# Editing a minibinder against a DUF1905 protein

The target is a DUF1905 domain-containing protein from Bacteroidota. Its site spans strands, loops and helices, and mixes many basic side chains with a few aromatic and nonpolar ones.

Target sequence: MSLKSKVFEVAVQGTHNLAIPDDIVLPFLEKGFKRVQVEASFEDKSITFHAALQKRHGSHFMMFSKNHQKALGIFPNDYFQLQFFEDTSKYGVEVPEEFNAVLYSDLDAHRIFESFTAGKKRGIIYMISRYKNSQTRIDKSILLCENLKKGIRENKDLLKPL

Starting binder, 67 residues: GGDANLEAMSNQELFDYIKEEYADAGDFEQLLDHIYEDVMVVLNKRIEEGDEEAEEILKKVEEKFLQ

In silico complex, binder last:
Amino acid sequence: MSLKSKVFEVAVQGTHNLAIPDDIVLPFLEKGFKRVQVEASFEDKSITFHAALQKRHGSHFMMFSKNHQKALGIFPNDYFQLQFFEDTSKYGVEVPEEFNAVLYSDLDAHRIFESFTAGKKRGIIYMISRYKNSQTRIDKSILLCENLKKGIRENKDLLKPL
Amino acid sequence: GGDANLEAMSNQELFDYIKEEYADAGDFEQLLDHIYEDVMVVLNKRIEEGDEEAEEILKKVEEKFLQ
Repeated sequence: MSLKSKVFEVAVQGTHNLAIPDDIVLPFLEKGFKRVQVEASFEDKSITFHAALQKRHGSHFMMFSKNHQKALGIFPNDYFQLQFFEDTSKYGVEVPEEFNAVLYSDLDAHRIFESFTAGKKRGIIYMISRYKNSQTRIDKSILLCENLKKGIRENKDLLKPL
Repeated sequence: GGDANLEAMSNQELFDYIKEEYADAGDFEQLLDHIYEDVMVVLNKRIEEGDEEAEEILKKVEEKFLQ
């Protein structure tokens, strides 16, 4: 059985921070998890996302982007619910099926992609995820893999035409 | 940590990395969900270890980009 927390209540502190109680975060940290999958709920809306567990000056917290705040429909003084789950994702984000399929079919591009930092990998994944159309995600994934094999490394250049 | 390449960077190098990635992305909220968190993990660990420069750098990032 995978680890999950009880549901607990939070509000945004500052502009982007969610303070996490010790009794919620410590079981995950004790098992060696540095990231979690999060379900956030407010009224009749819910979102799922992944986040790094942060600690500063002895206090535990996580980041909560304004994109997620808007998706959940919360404002600065709203209290809303979180629940933590084990992060089973390979890269700490949702990966489009199209990108996975293209990447795993191109062994040279896959090896180059895997050599990148975790953050760079996530940035590349987000570049593909932004396209709403499945065929576009396929085409851009192929383009990206070809550019990687040509030696292109800057994210801004990875989707430039061949 | 979590990312050995970031852990090897100086505090100034981490700041410059964020600036370069922001210039590439044009939108810090996109950057936050995929790169900035990893940089924060490194800087926050250094802050917990008493690195005052890391705290100054993180404050500069927050003031410049998190509004």

The binder's second helix initially runs from target His16, Ser65 and Tyr126, past Arg35 and Arg122, to Gln54, Arg56 and His57. Each design edits the parent sequence, meaning the best one so far. Nothing here is measured in a lab: the structures are predicted, and each effect is judged by the model's score for the interface.

## Asp3→Leu and Tyr17→Trp

Binder Asp3, in the opening loop, rests against target Thr117, while Tyr17 in the first helix has no steady partner. The design comes out far behind in the prediction. Leu3 only grazes target Arg153, and Trp17 finds no lasting contact. Losing an acid near a basic surface may matter, but either edit could be responsible.

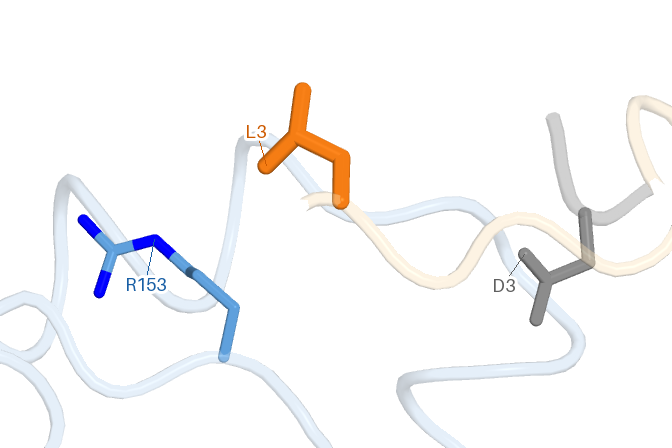
Asp3→Leu near target Arg153, with the old binder overlaid on the new pose, the old side chain gray, the new one orange and target residues blue. The close-ups each come from a single predicted structure, whose polar contacts are dashed; the description keeps to bonds found in a majority of the models.

## Glu29→Tyr and Glu48→His

At opposite ends of the binder's second helix, Glu29 hydrogen-bonds to target His16 and the Lys66 backbone, and Glu48 to the backbone of target His57 and Gly58. The modelled interaction gets much weaker. The binder shifts, Tyr29 just brushes target Asn67, and His48 holds nothing steadily. Loosening both ends probably unseats the helix.

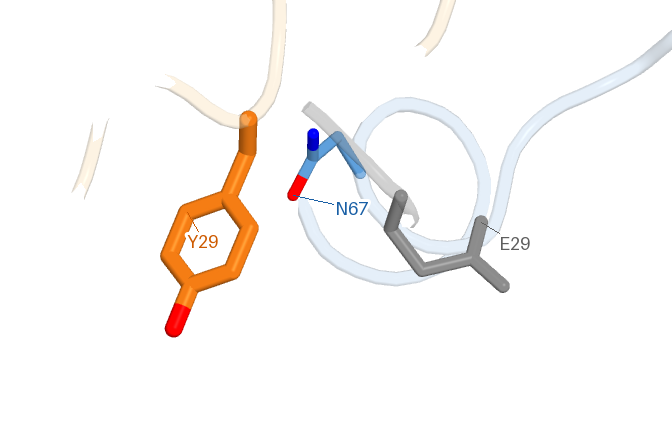
Glu29→Tyr near target Asn67, with the old binder overlaid on the new pose.

## Leu66→Met

Leu66, in the binder's tail, lies against target His16. The result is about level by the score, and the parent stays. Met66 makes the same contact, suggesting that either nonpolar side chain serves.

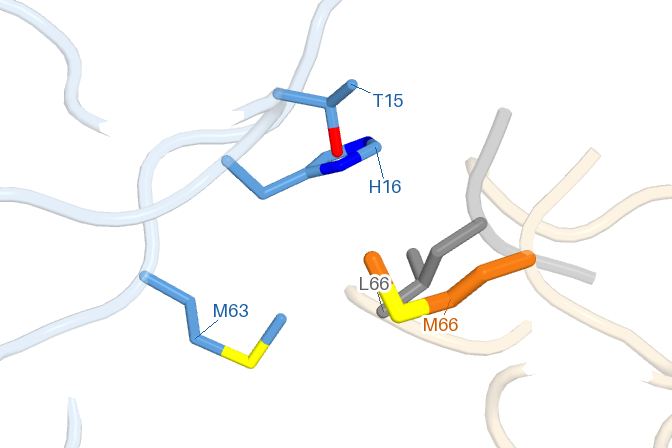
Leu66→Met beside target Thr15, His16 and Met63.

## His34→Phe and Gly50→Asp

Binder His34, in the second helix, sits against target Arg122, Gly123 and Tyr126; loop residue Gly50 has no steady partner. The pair is expected to hurt badly. Phe34 keeps Gly123 and Tyr126 but loses Arg122, and Asp50 gains nothing. Position 34 may need a polar group, or the loop may need glycine's flexibility.

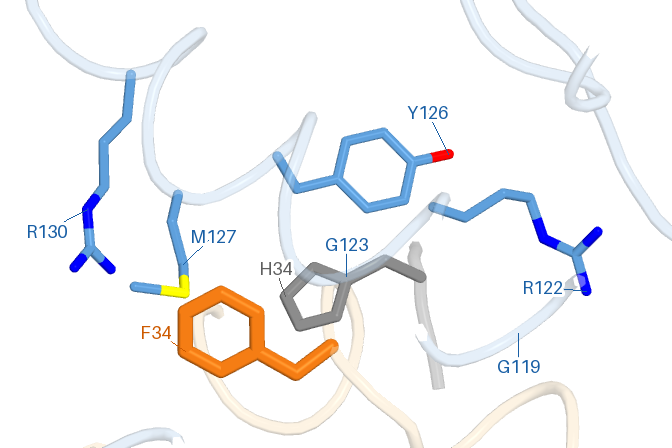
His34→Phe among target Arg122, Gly123 and Tyr126.

## Glu21→Ala and Asp33→Arg

Binder Glu21, in the first helix, grazes target Asn155, while Asp33 in the second hydrogen-bonds to target Ser65 and touches Tyr126. This design is far inferior by the score. Ala21 has no steady contact, and Arg33 gives up both partners to skim target His68. A long cation plausibly fits poorly in these basic surroundings, though its effect is not isolated.

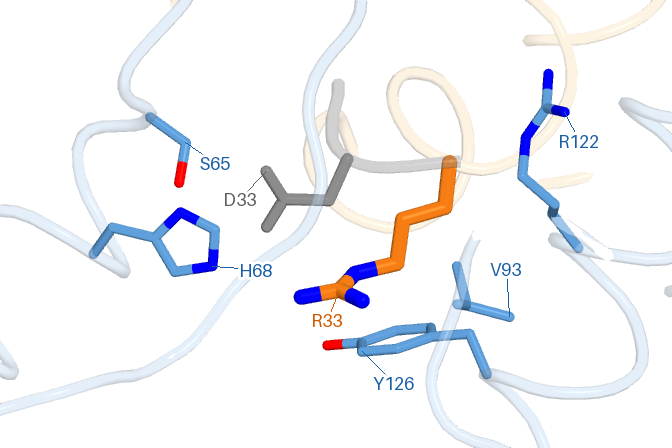
Asp33→Arg with target Ser65, His68, Arg122 and Tyr126.

## Glu21→Asp and Gln30→Asn

Both edits shorten a binder side chain: Glu21, which skims target Asn155, and second-helix Gln30, which hydrogen-bonds to target Arg130. The design falls behind in the prediction. Asp21 has no steady partner, and Asn30 leans on target Tyr126 without the Arg130 bond. A small amide may offer that ring too little surface to compensate.

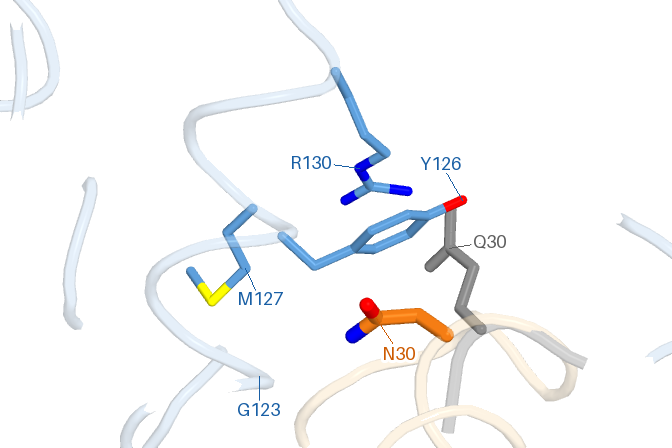
Gln30→Asn near target Tyr126, Met127 and Arg130.

## Glu48→Ile

Binder Glu48 lies along target Arg56 and His57 and hydrogen-bonds to the backbone of His57 and Gly58. This edit alone makes the modelled interaction much weaker. Ile48 touches only target Lys55, and binder Glu37 and Val41 lose their backbone bonds to target Gln54. The carboxylate likely fastens the target loop through bonds that a hydrocarbon cannot make.

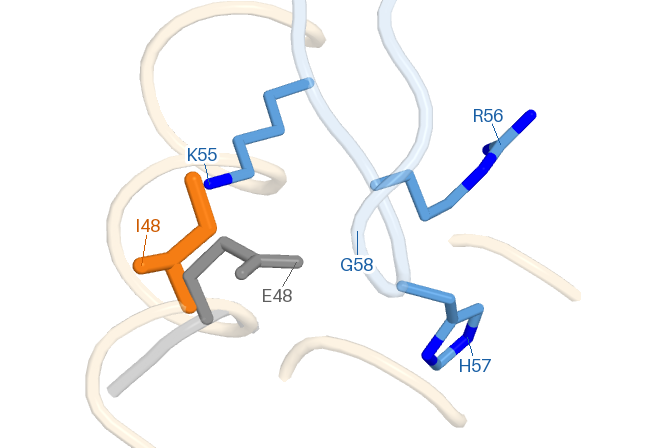
Glu48→Ile beside target Lys55, Arg56, His57 and Gly58.

## Asn44→Gln and Glu48→Thr

Binder Asn44 hydrogen-bonds to target Gln54 and Arg56, one helical turn from Glu48 and its hold on the target's His57 loop. The design comes out far behind in the prediction. The model cannot place this binder reliably, so its contacts are unknown. Losing Glu48 could be enough, which leaves the effect of Gln44 open.

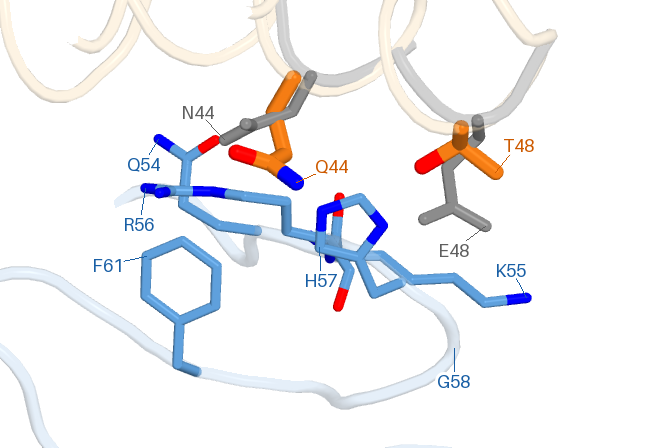
Asn44→Gln and Glu48→Thr, overlaid on the parent's pose, near target Gln54, Arg56 and His57.

## Glu55→Phe

From the binder's third helix, Glu55 hydrogen-bonds to target His57. The edit is expected to hurt greatly. Phe55 still meets His57 but without that bond, and the binder's backbone bonds to target Gln54 disappear. The histidine seems to favor a polar partner over nonpolar contact.

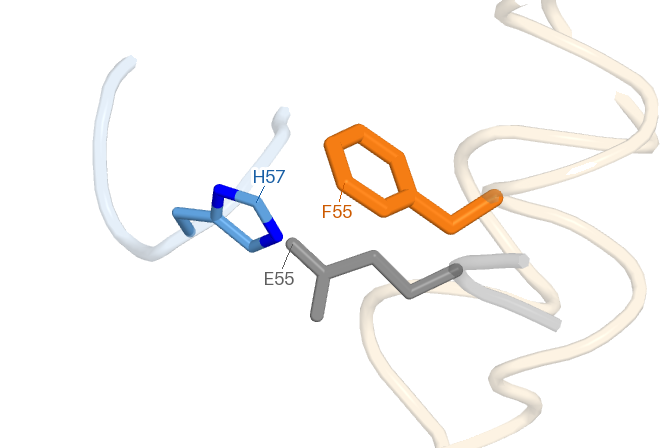
Glu55→Phe beside target His57.

## Leu32→Tyr and Val41→Asn

In the binder's second helix, Leu32 nestles among target His16, Met63 and Ser65, and the Val41 backbone bonds to target Gln54. By the score, the design is far inferior. Its placement is too uncertain to read contacts from. Tyrosine may be too bulky, or asparagine may destabilize the helix.

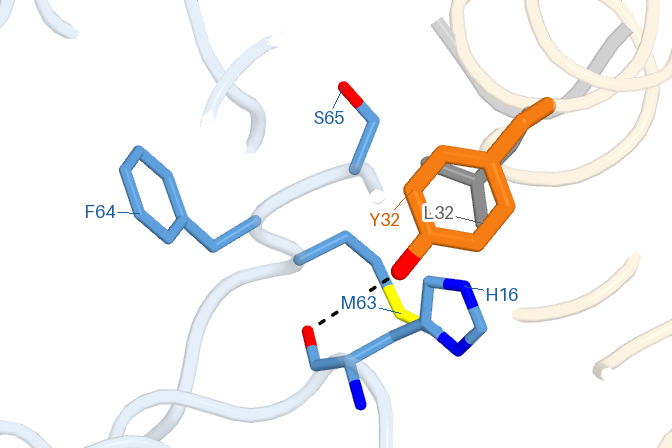
Leu32→Tyr with target His16, Met63 and Ser65.

## Glu29→Arg and Glu37→Met

Binder Glu29 engages target His16 and Lys66; Glu37, in mid-helix, forms a salt bridge with target Arg35 and bonds to the Ala52 backbone. The modelled interaction weakens sharply. Arg29 merely skims target Asn67, while Met37 touches Ala51 and Ala52 without those polar links. The lost salt bridge is a likely contributor, though the edits cannot be separated.

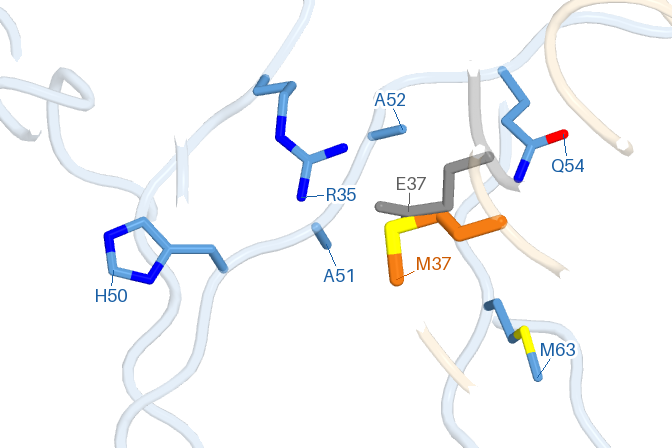
Glu37→Met near target Arg35, Ala51 and Ala52.

## Asp38→Glu and Glu55→Met

Binder Asp38, in the second helix, pairs with target Arg35 and Arg122 and bonds to the Gly119 backbone; Glu55 bonds to target His57. The prediction puts this design far behind. In a shifted pose, Glu38 keeps only Arg122, and Met55 touches His57 without a hydrogen bond. The longer acid may fit poorly, but losing Glu55 could also explain the drop.

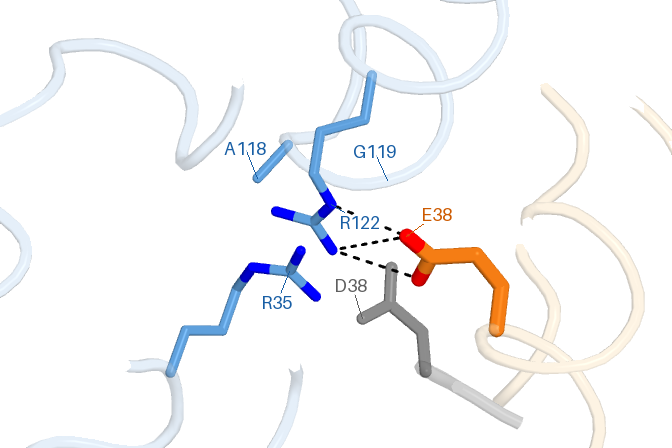
Asp38→Glu with target Arg35, Gly119 and Arg122.

## Gln30→Met and Leu66→Met

Binder Gln30 hydrogen-bonds to target Arg130, and Leu66 touches target His16. The design comes out ahead in the prediction, and both edits enter the parent sequence. Met30 lies against target Tyr126, Met66 stays on His16, and binder Tyr17 gains a bond to target Thr117. Since Leu66→Met alone changes little, Met30 probably supplies the gain, perhaps by covering the aromatic ring better than the short, polar Asn30 does.

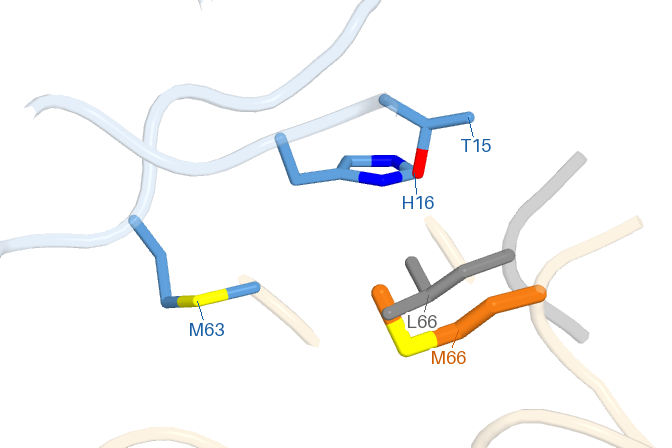
Leu66→Met with target Thr15, His16 and Met63.

## Asp33→Ile and His34→Asn

In the new parent, binder Asp33 bonds to target Ser65, and His34 contacts target Arg122, Gly123 and Tyr126. The modelled interaction is essentially unchanged, and neither edit is kept. Ile33 rests against Arg122 and Tyr126, while Asn34 keeps a backbone bond to Arg122 and adds a bond to the Gly123 backbone. These contacts may offset the loss of Ser65.

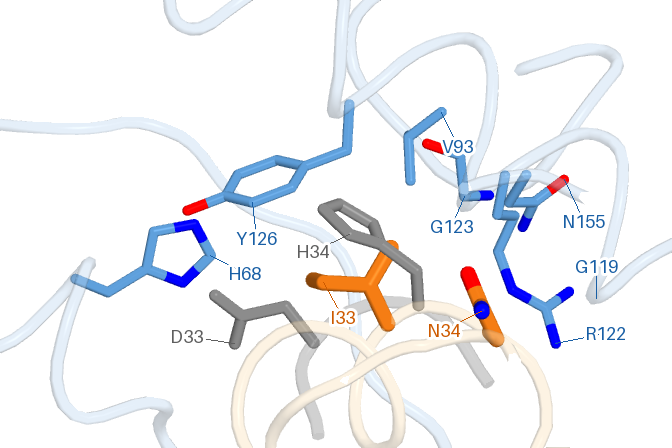
Asp33→Ile and His34→Asn near target Arg122, Gly123 and Tyr126.

## Glu29→Ser

Binder Glu29 still bonds to target His16 and the Lys66 backbone. This edit is expected to hurt. Ser29 bonds to target Asn67 instead, and binder Asp24 loses its bonds to the backbone of target Asn155 and Lys156. The new contacts apparently fail to repay those lost.

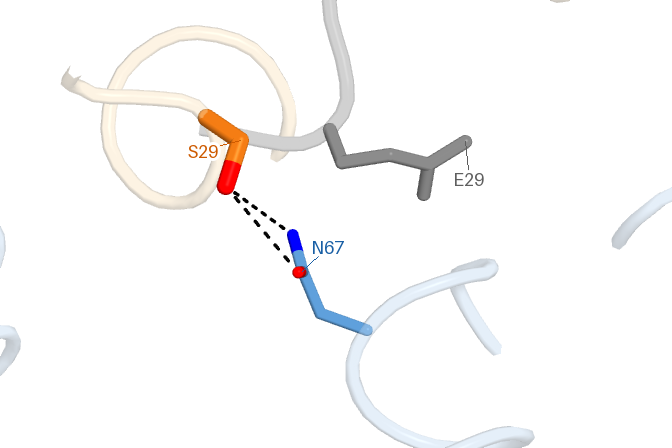
Glu29→Ser near target Asn67, with the old binder overlaid on the new pose.

## Asp3→Tyr

Binder Asp3 has no steady target contact in this parent. The design is inferior by the score. Tyr3 finds no partner either, so local contacts do not explain the result. Elsewhere, hydrogen bonds to target Thr117 and Arg122 are lost, which suggests an indirect effect.

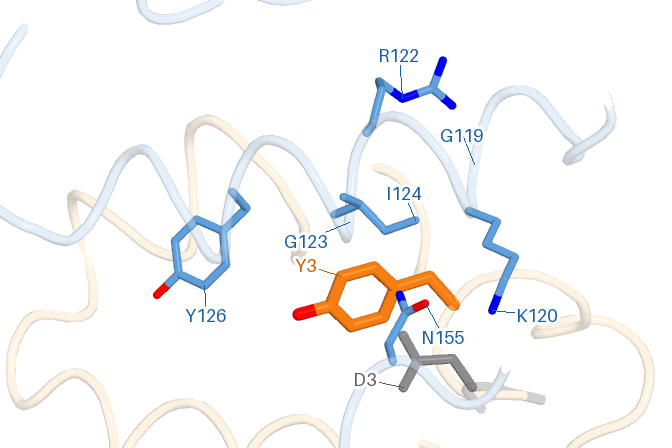
Asp3→Tyr with target Lys120, Arg122 and Tyr126, the old binder overlaid on the new pose.

## Glu29→Trp and Glu62→Asp

Binder Glu29 holds target His16 and Lys66, while Glu62 in the third helix forms a salt bridge with target Arg56. The modelled interaction gets weaker. Trp29 settles against target Asn67, and Asp62 only brushes His16. The shorter acid may be unable to reach Arg56, although either edit could carry the cost.

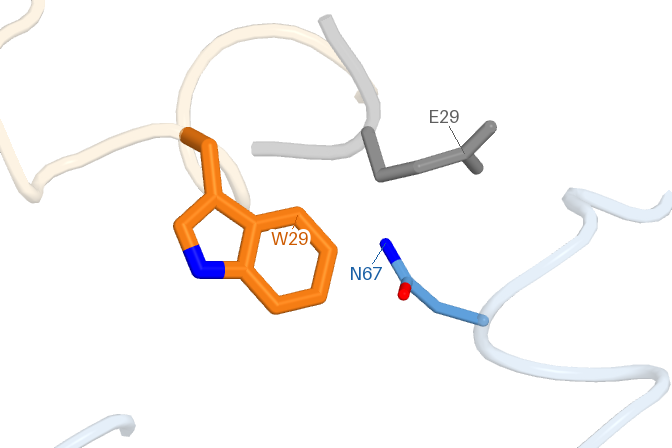
Glu29→Trp near target Asn67, with the old binder overlaid on the new pose.

## Glu29→Lys and Met66→Ile

Binder Glu29 and Met66 both touch target His16, and Glu29 also holds Lys66. The design comes out about even in the prediction and is not carried forward. Lys29 has no steady partner, and Ile66 hardly reaches His16. The binder shifts, however, and its Glu21 gains a salt bridge with target Lys120 while Asp3 bonds to the target Ala118 backbone. Glu29 thus seems dispensable when other contacts compensate.

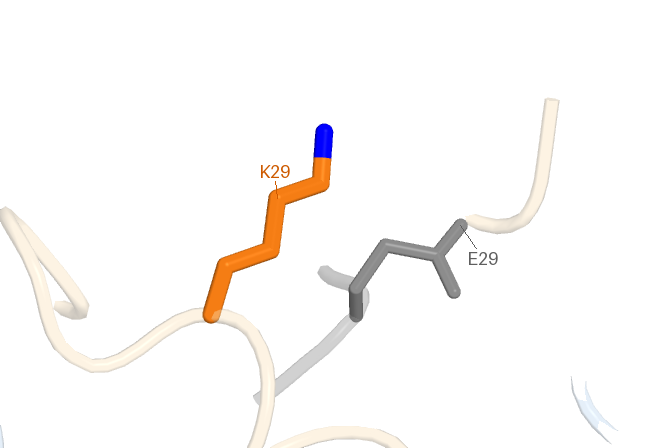
Glu29→Lys, with the old binder overlaid on the new pose and no target residue near enough to draw.

## Phe28→Asn

Binder Phe28, in the loop before the second helix, has no steady target contact. The design is superior by the score, and the edit is kept. Asn28 hydrogen-bonds to the backbone of target Tyr126 and lies against Arg130. The pose shifts, bringing binder Gly2 to target Glu154 and binder Asp3 to target Phe116 and Thr117. The gain may reflect both the new polar contact and this wider reseating.

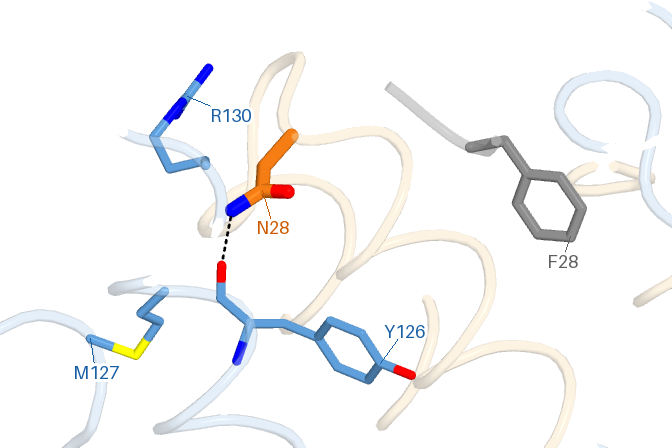
Phe28→Asn near target Tyr126, Met127 and Arg130, with the old binder overlaid on the new pose.

## The sequence with Phe28→Asn, Gln30→Met and Leu66→Met

The best design carries these three edits. It comes out far ahead of the start in the prediction, and its interface is modelled with confidence.

Final binder: GGDANLEAMSNQELFDYIKEEYADAGDNEMLLDHIYEDVMVVLNKRIEEGDEEAEEILKKVEEKFMQ

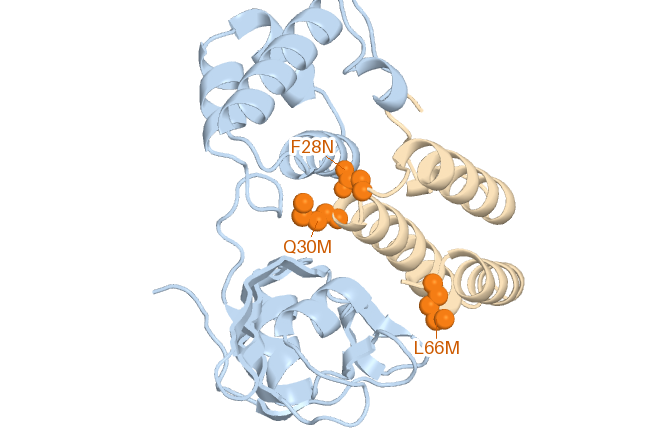
The final complex, with the target pale blue, the binder pale orange and side chains that differ from the start as orange spheres.

## What this target wants from a binder

The predictions favor acidic side chains facing the target's basic residues and exposed backbone. In the final model, binder Glu37 pairs with target Arg35, Asp38 with Arg122, Glu62 with Arg56 and Asp27 with Arg130. Binder Glu48 and Glu55 hold the target's His57 loop, with Asn44 bonded to nearby Gln54. The case for keeping Glu48 and Glu55 is clearest, because a lone nonpolar replacement of either is expected to hurt greatly. Support for Glu37, Asp38, Asn44 and Glu62 comes from their contacts and from paired edits, and Asp27 is untested.

Around target Tyr126 and Arg130, the predictions favor a small hydrogen-bonding asparagine at binder position 28 and a flexible, nonpolar methionine at 30. Binder position 66 accepts leucine or methionine, and positions 33 and 34 tolerate isoleucine and asparagine together.

On the binder, the predictions argue against large nonpolar residues at position 3, and no replacement of Glu29 comes out ahead. Tyr32, Arg33, Phe34 and Asn41 also deserve caution, though each appears only alongside a second edit. Even swaps between aspartate and glutamate need care, since salt bridges at this site appear to depend on reach as well as charge.